# A minibinder's sheet against a TACK group sugar transporter

The starting design was a 93-residue minibinder that laid a face of its β-strands across helices and loops of the target, a protein annotated as a sugar transporter from the TACK group.

Target, possibly a single domain: MTWEERQRIIEEIVQELNKREEIVLAVLHGGFLTSQVFRDIDIAVYTEHTVPPQQEPQYIDELREQLEKKIKQPVDIQLLDYAPPTFQQKALQGKILIERKPGIRAILLHHAKEEVRRLNKVRSL

Starting binder: MTLTVEAEVDGRRARSSVTAPESAKRVRVSVEPTLAGGIVIVVFADLDDDVVTVIVWDGVALARDSFYLEKGETVTVDLEVRGRPVRVTVRRD

This is the structural model for those sequences.
Amino acid sequence: MTWEERQRIIEEIVQELNKREEIVLAVLHGGFLTSQVFRDIDIAVYTEHTVPPQQEPQYIDELREQLEKKIKQPVDIQLLDYAPPTFQQKALQGKILIERKPGIRAILLHHAKEEVRRLNKVRSL
Amino acid sequence: MTLTVEAEVDGRRARSSVTAPESAKRVRVSVEPTLAGGIVIVVFADLDDDVVTVIVWDGVALARDSFYLEKGETVTVDLEVRGRPVRVTVRRD
């Protein structure tokens, strides 16, 4: 798949994600940006808890199905709201697809880094 | 693997467990110890890196914390959501 074809797919993803007003931030991460070979398109989204924690699995499945139907490529969806801080830190360094609140990625990344730092310090005993 | 969660809010306790296949990468358990308070505790275990994330949500505000928790270990954490203390105990078997 050429980089031009990947860019078109990214534009289609953005169009689909924009239909969902609860998505405050969406980032593209993983091998689709950086590798000639990829298995899935990795997309992490943040909803400011509009999607409650109990509904995470259903929300992820519904969004994945919506995107896969349109773009015809395998998609992996993660919800940043409830993800572990180690994942948040890695994913939040990806390409911004949607940022409805200016600076929200930077705020979330700062919080994730602080939580990771504390996680590593609490490993005693 | 089995993930067991017990939570205490306002002197009320709730406990739940989920057993997942060995191939599972992420496991979720939720408990609702209050009848009228509306507090939900959801615990996620991410099994590849042995990280457990504890979430306390009251429908408006959310508190979270994360821990390394390997198989056979137990952790107790005290969290607070809008002034309400919540004690959560997580065991991974």

In the middle, binder F44, D46, V51, I55, L62 and R64 surrounded the target's D81–P84 loop. On one flank, binder R26, V42 and W57 met the target's P52–E56 stretch; on the other, binder D65, S66 and Y68 followed its E115–R123 helix. All structures and binding effects here were computed, and none was tested experimentally.

## Around the target's Y82 loop

With R26K and L62E, the first candidate likely ranked below the starting design as a binder. Lysine lost the arginine's salt bridge to target E56 and hydrogen bond to the Y82 backbone, although binder R28 took over the bridge. Glutamate hydrogen-bonded to target H49 but gave up leucine's packing against Y82, so either substitution could have been costly.

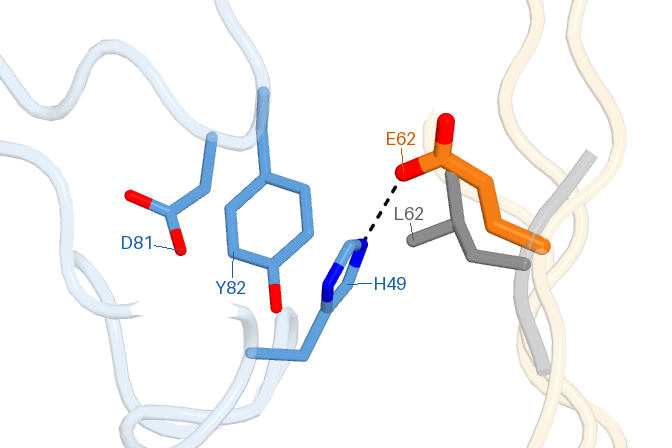
L62E is shown with the old side chain gray, the new one orange, and target H49, D81 and Y82 blue. Only one of the repeated predictions is pictured each time, with dashes for its possible hydrogen bonds; the text follows the consensus of the predictions, so the two can differ.

As a variant of the running best, I55P with D65P was a far weaker predicted binder. Isoleucine had rested on target Y82 and aspartate had paired with R118, but the candidate could not be placed reliably. Proline lacks a backbone amide hydrogen, so two of them may have disrupted the sheet.

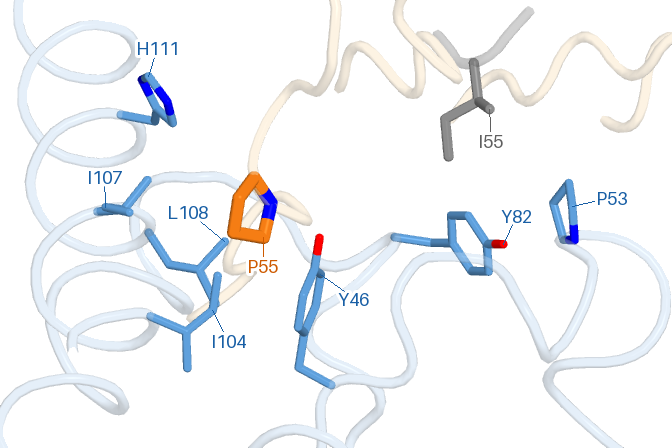
I55P is laid onto the earlier pose, near target P53, Y82 and L108.

The combination of R26L, D46H and R64G was modelled as far weaker than the running best. No dependable pose emerged. Both arginines had supplied salt bridges and hydrogen bonds to the target loop's backbone, which neither replacement could reproduce, while histidine added bulk beside target P84.

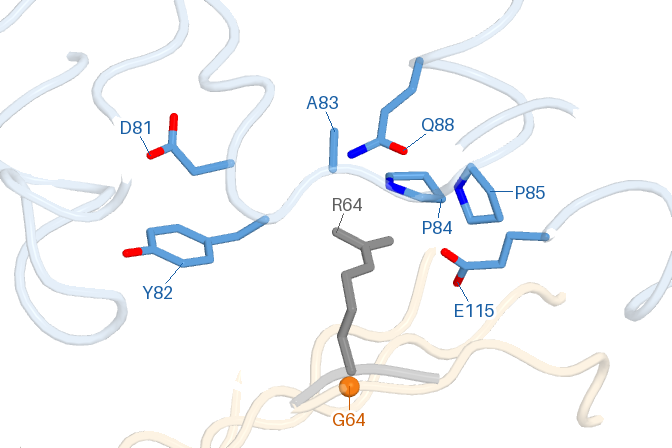
R64G is overlaid on the earlier pose beside target D81, A83 and E115.

With R26K and R64M, the candidate likely ranked alongside the running best. Lysine paired with target D76, and binder R28 again picked up target E56. Methionine exchanged arginine's polar contacts for packing on target Y82, suggesting that a nonpolar side chain could also serve at binder position 64.

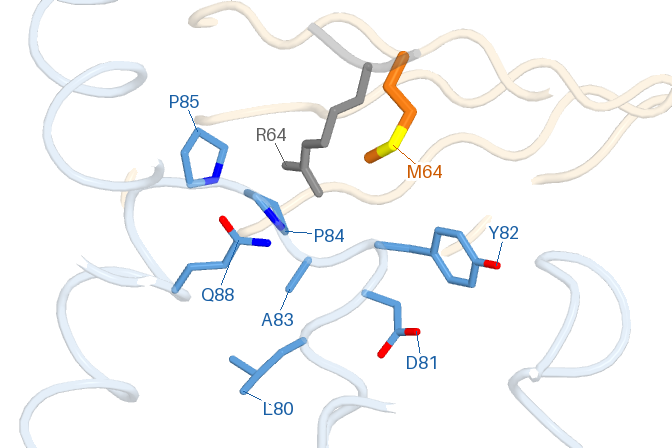
R64M appears beside target D81, Y82 and A83.

The variant carrying R28Y, I55L and R64Q was predicted to bind far more weakly. The binder shifted: tyrosine lay against target Y46, H49 and L108, while leucine and glutamine left the central loop for target H110. The new contacts apparently did not compensate for those abandoned.

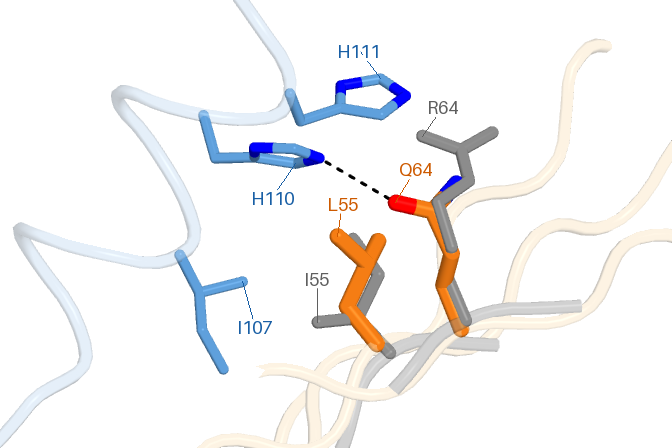
R64Q and I55L are shown near target I107, H110 and H111, with the old binder laid onto the new pose.

## The P53–P57 patch and the neighboring loop

Against the running best, R28W with I55V came out stronger in the prediction. Arginine had only grazed this patch, whereas tryptophan settled on target P57, plausibly because an aromatic face suits a proline ring. Valine kept the contact with target Y82 and added P53, which binder F44 now also reached. Both substitutions were carried forward, their separate contributions unresolved.

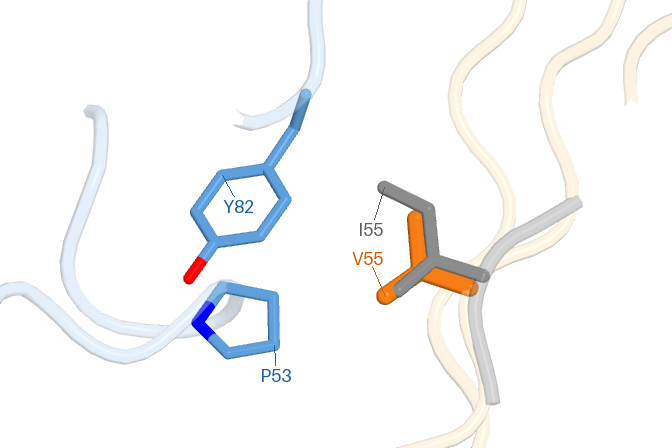
I55V is shown with target P53 and Y82.

With W28V and V42L, the candidate likely ranked far below the new running best. Valine made no lasting contact where tryptophan had covered target P57. Leucine touched target P53 but no longer Q54, and binder F44 and V55 both lost P53, suggesting that packing had loosened across the patch.

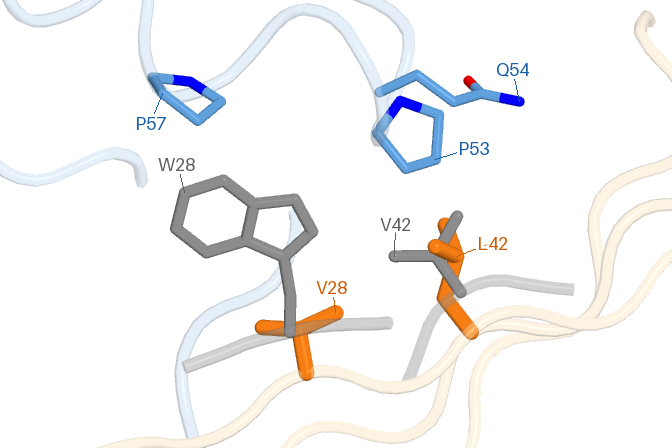
V42L and W28V appear with target P53, Q54 and P57.

As a variant of the running best, D10E with R64L was a stronger predicted binder. Leucine packed against target Y82, replacing arginine's hydrogen bonds to the D81 and A83 backbone and its salt bridge to E115. Binder D49 also gained a hydrogen bond to target T86. Binder position 10 stayed out of steady contact, making leucine the likelier contributor, and both substitutions were kept.

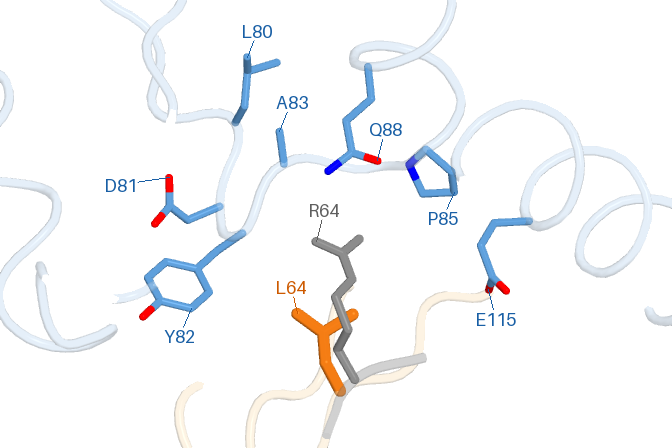
R64L is shown among target D81, Y82, A83 and E115.

Together, V40M, D46W and T53W were computed to be far weaker than the running best. The original side chains had lain near target Q54 and Y82–P84, and the candidate found no convincing pose. Two tryptophans may have been too much to fit over the loop.

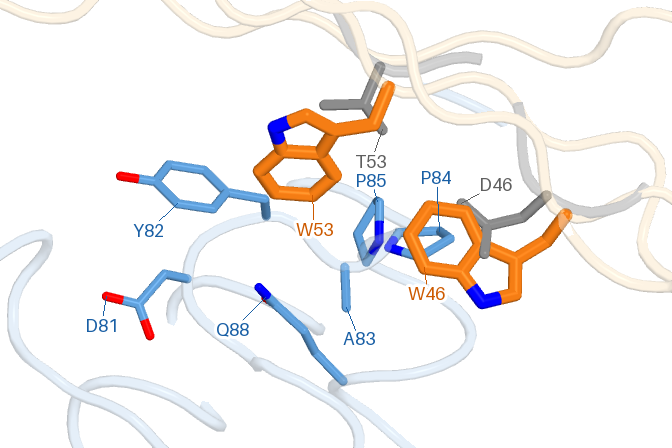
T53W and D46W appear near target Y82, A83 and P84.

With E32M and L64R, the candidate likely ranked below the running best. Arginine recovered its polar contacts with target D81, A83 and E115, but the packing on Y82 went, as did binder D49's hydrogen bond to target T86. Methionine made no persistent contact, so leucine appeared preferable at position 64 in this background.

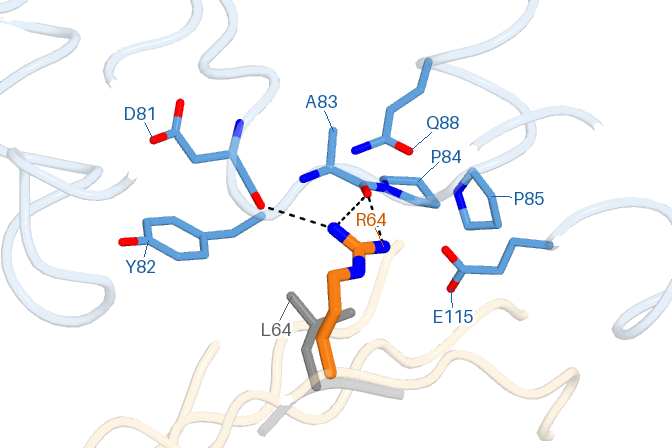
L64R is shown with target D81, Y82, A83 and E115.

The V42M and L62Y variant was a weaker binder in the prediction. Methionine extended to target P57, and tyrosine hydrogen-bonded to H49 while leaving Y82. Binder R26, F44 and D46 lost contacts with target Y82, P53 and P84, respectively, so the larger side chains may have unseated their neighbors.

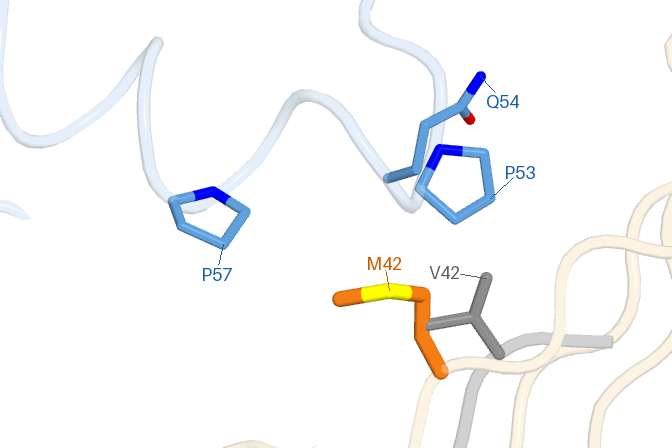
V42M appears beside target P53, Q54 and P57.

## The E115–R123 helix and the periphery

Compared with the running best, T53N with Y68Q was modelled as far weaker. Asparagine gained hydrogen bonds to the target's Y82 and A83 backbone. Glutamine held on to target R123 but lost tyrosine's packing on L119 and hydrogen bond to N120. Removing the ring from this helix was a plausible cost, though burying a polar asparagine could also have hurt.

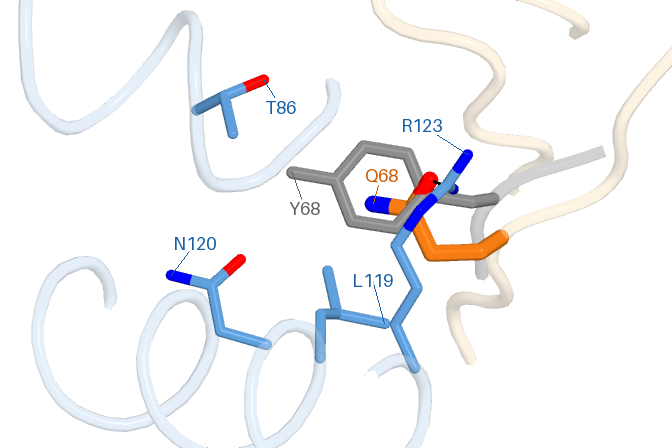
Y68Q is shown with target L119, N120 and R123.

With E32M and V81I, the candidate likely ranked level with the running best, and neither substitution was kept. Neither position engaged the target steadily before or after. This supported the inference that L64R had caused the earlier decline when paired with E32M.

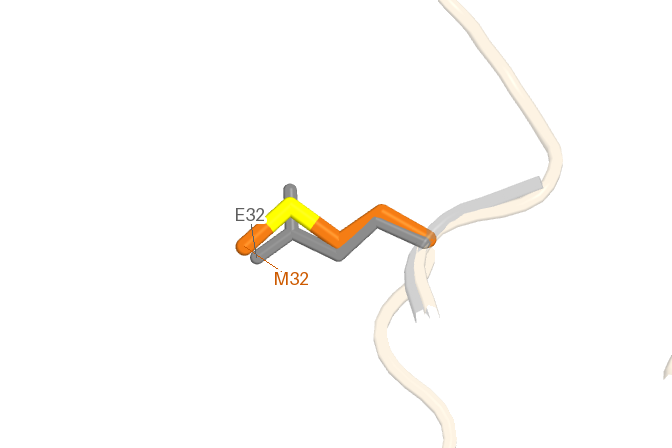
E32M is shown with no target residue close enough to draw.

## Where the central loop meets the flanking helices

As a variant of the running best, the R26K, L62K and L64R candidate was a far weaker predicted binder. Its placement was uncertain. All three original residues had contacted target Y82, and putting charges in place of both leucines may have stripped that ring of nonpolar cover.

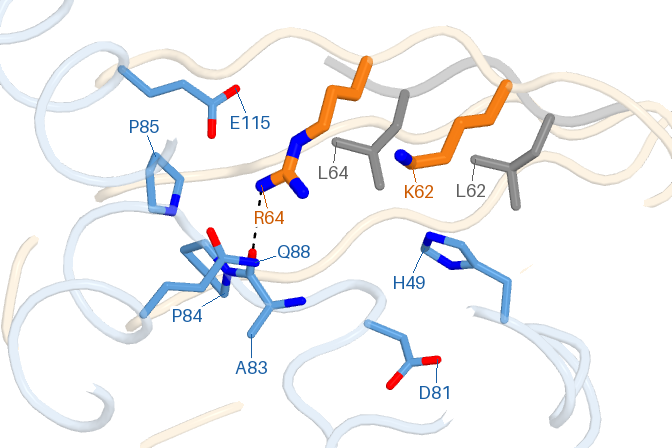
L64R and L62K appear near target H49, D81 and E115.

Set against the running best, F44N, L64R and S66D together were predicted to be stronger. Asparagine traded phenylalanine's packing on target P53, E56 and Y82 for a hydrogen bond to E56 and contact with P84. Arginine bonded to the target's A83 backbone where leucine had touched Y82. Aspartate kept serine's contact with target P85 and added E115, L119 and a backbone hydrogen bond to R118, despite E115's like charge.

Meanwhile, binder W28 spread onto target Q54 and E56, and binder R26 let go of target E56 and Y82. This rearrangement may explain why arginine was now acceptable at position 64. All three substitutions were carried forward, and none could be credited alone.

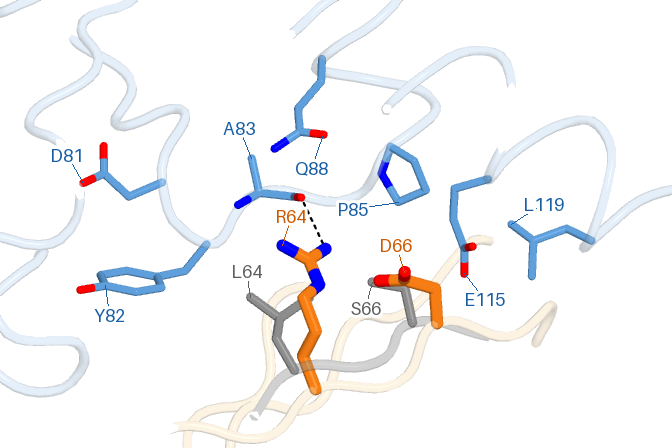
S66D and L64R are shown with target A83, P85, E115 and L119.

With V51Y and D66R, the candidate likely ranked far below this running best. It had no trustworthy pose. Valine had nestled among target P84, P85, T86 and L119, with aspartate alongside, so the two larger residues probably crowded that junction.

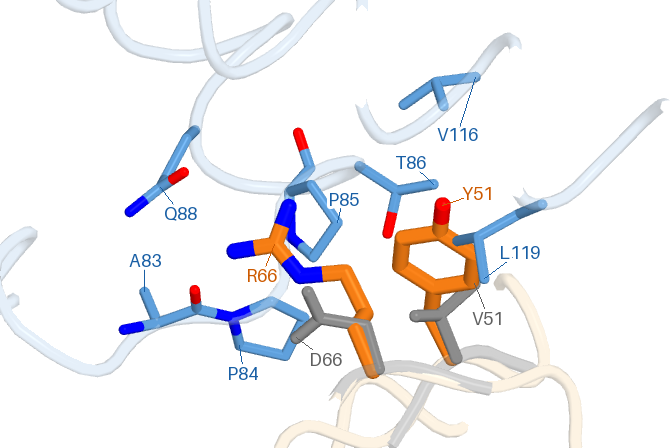
D66R and V51Y are laid onto the earlier pose near target P84, P85, T86 and L119.

The variant with W28Y, D65E and D66F was expected to bind about as well as the running best, and was not kept. Tyrosine preserved aromatic packing on target E56 and P57, while glutamate lost the salt bridge to R118. Phenylalanine covered much the same surface as aspartate without its charge, and binder R64 regained target E115. Gains and losses may have cancelled.

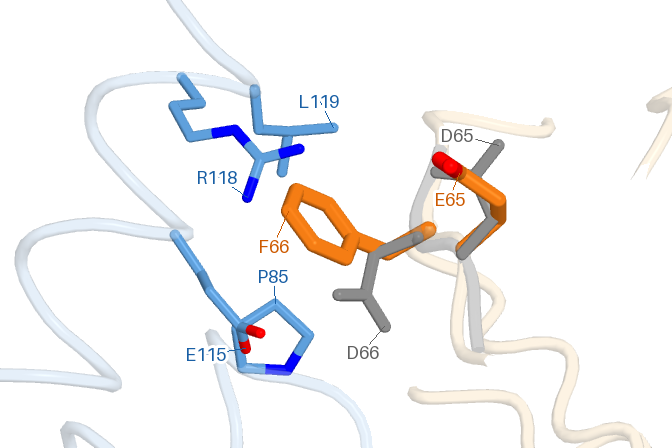
D66F and D65E appear with target P85, E115, R118 and L119.

Relative to the running best, T53I with R64Y was computed to be far weaker. Threonine had rested on target P84 and arginine had bonded to the A83 backbone. The replacements may have fitted the loop poorly, but without a reliable pose the cause remained open.

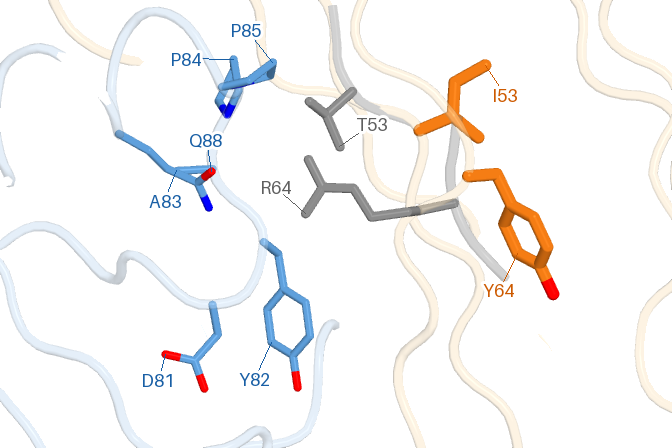
R64Y and T53I are overlaid on the earlier pose beside target Y82, A83 and P84.

## The whole interface

The best design overall carried D10E, R28W, F44N, I55V and S66D, with position 64 back at arginine. It ranked far above the start in predicted binding, and its interface was modelled with confidence.

Final binder: MTLTVEAEVEGRRARSSVTAPESAKRVWVSVEPTLAGGIVIVVNADLDDDVVTVVVWDGVALARDDFYLEKGETVTVDLEVRGRPVRVTVRRD

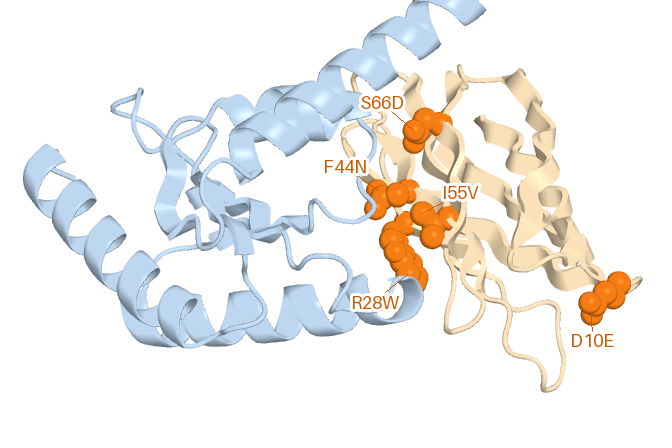
The final complex is shown with the target pale blue, the binder pale orange, and side chains that differ from the start as orange spheres.

Over the target's P52–P57 stretch, the predictions favored an aromatic residue at binder position 28, compact valines at 42 and 55, and the packing of W57, which was never varied. Around the target's Y82–T86 segment, they favored leucine at binder position 62 and the modest side chains of D46, V51 and T53. Binder position 64 depended on context: leucine suited the design with F44 and S66, while arginine served alongside N44 and D66, with N44 hydrogen-bonding to target E56.

Along the target's E115–R123 helix, the predictions favored keeping binder Y68 for both its ring and its hydrogen bond, and accepted aspartate or phenylalanine at 66 against target P85 and L119. They disfavored prolines in the contacting strands, charges at binder position 62, a small residue at 28, and added bulk at 42, 46, 51 or 53. Because substitutions always came in groups, each of these preferences remained an inference from combinations.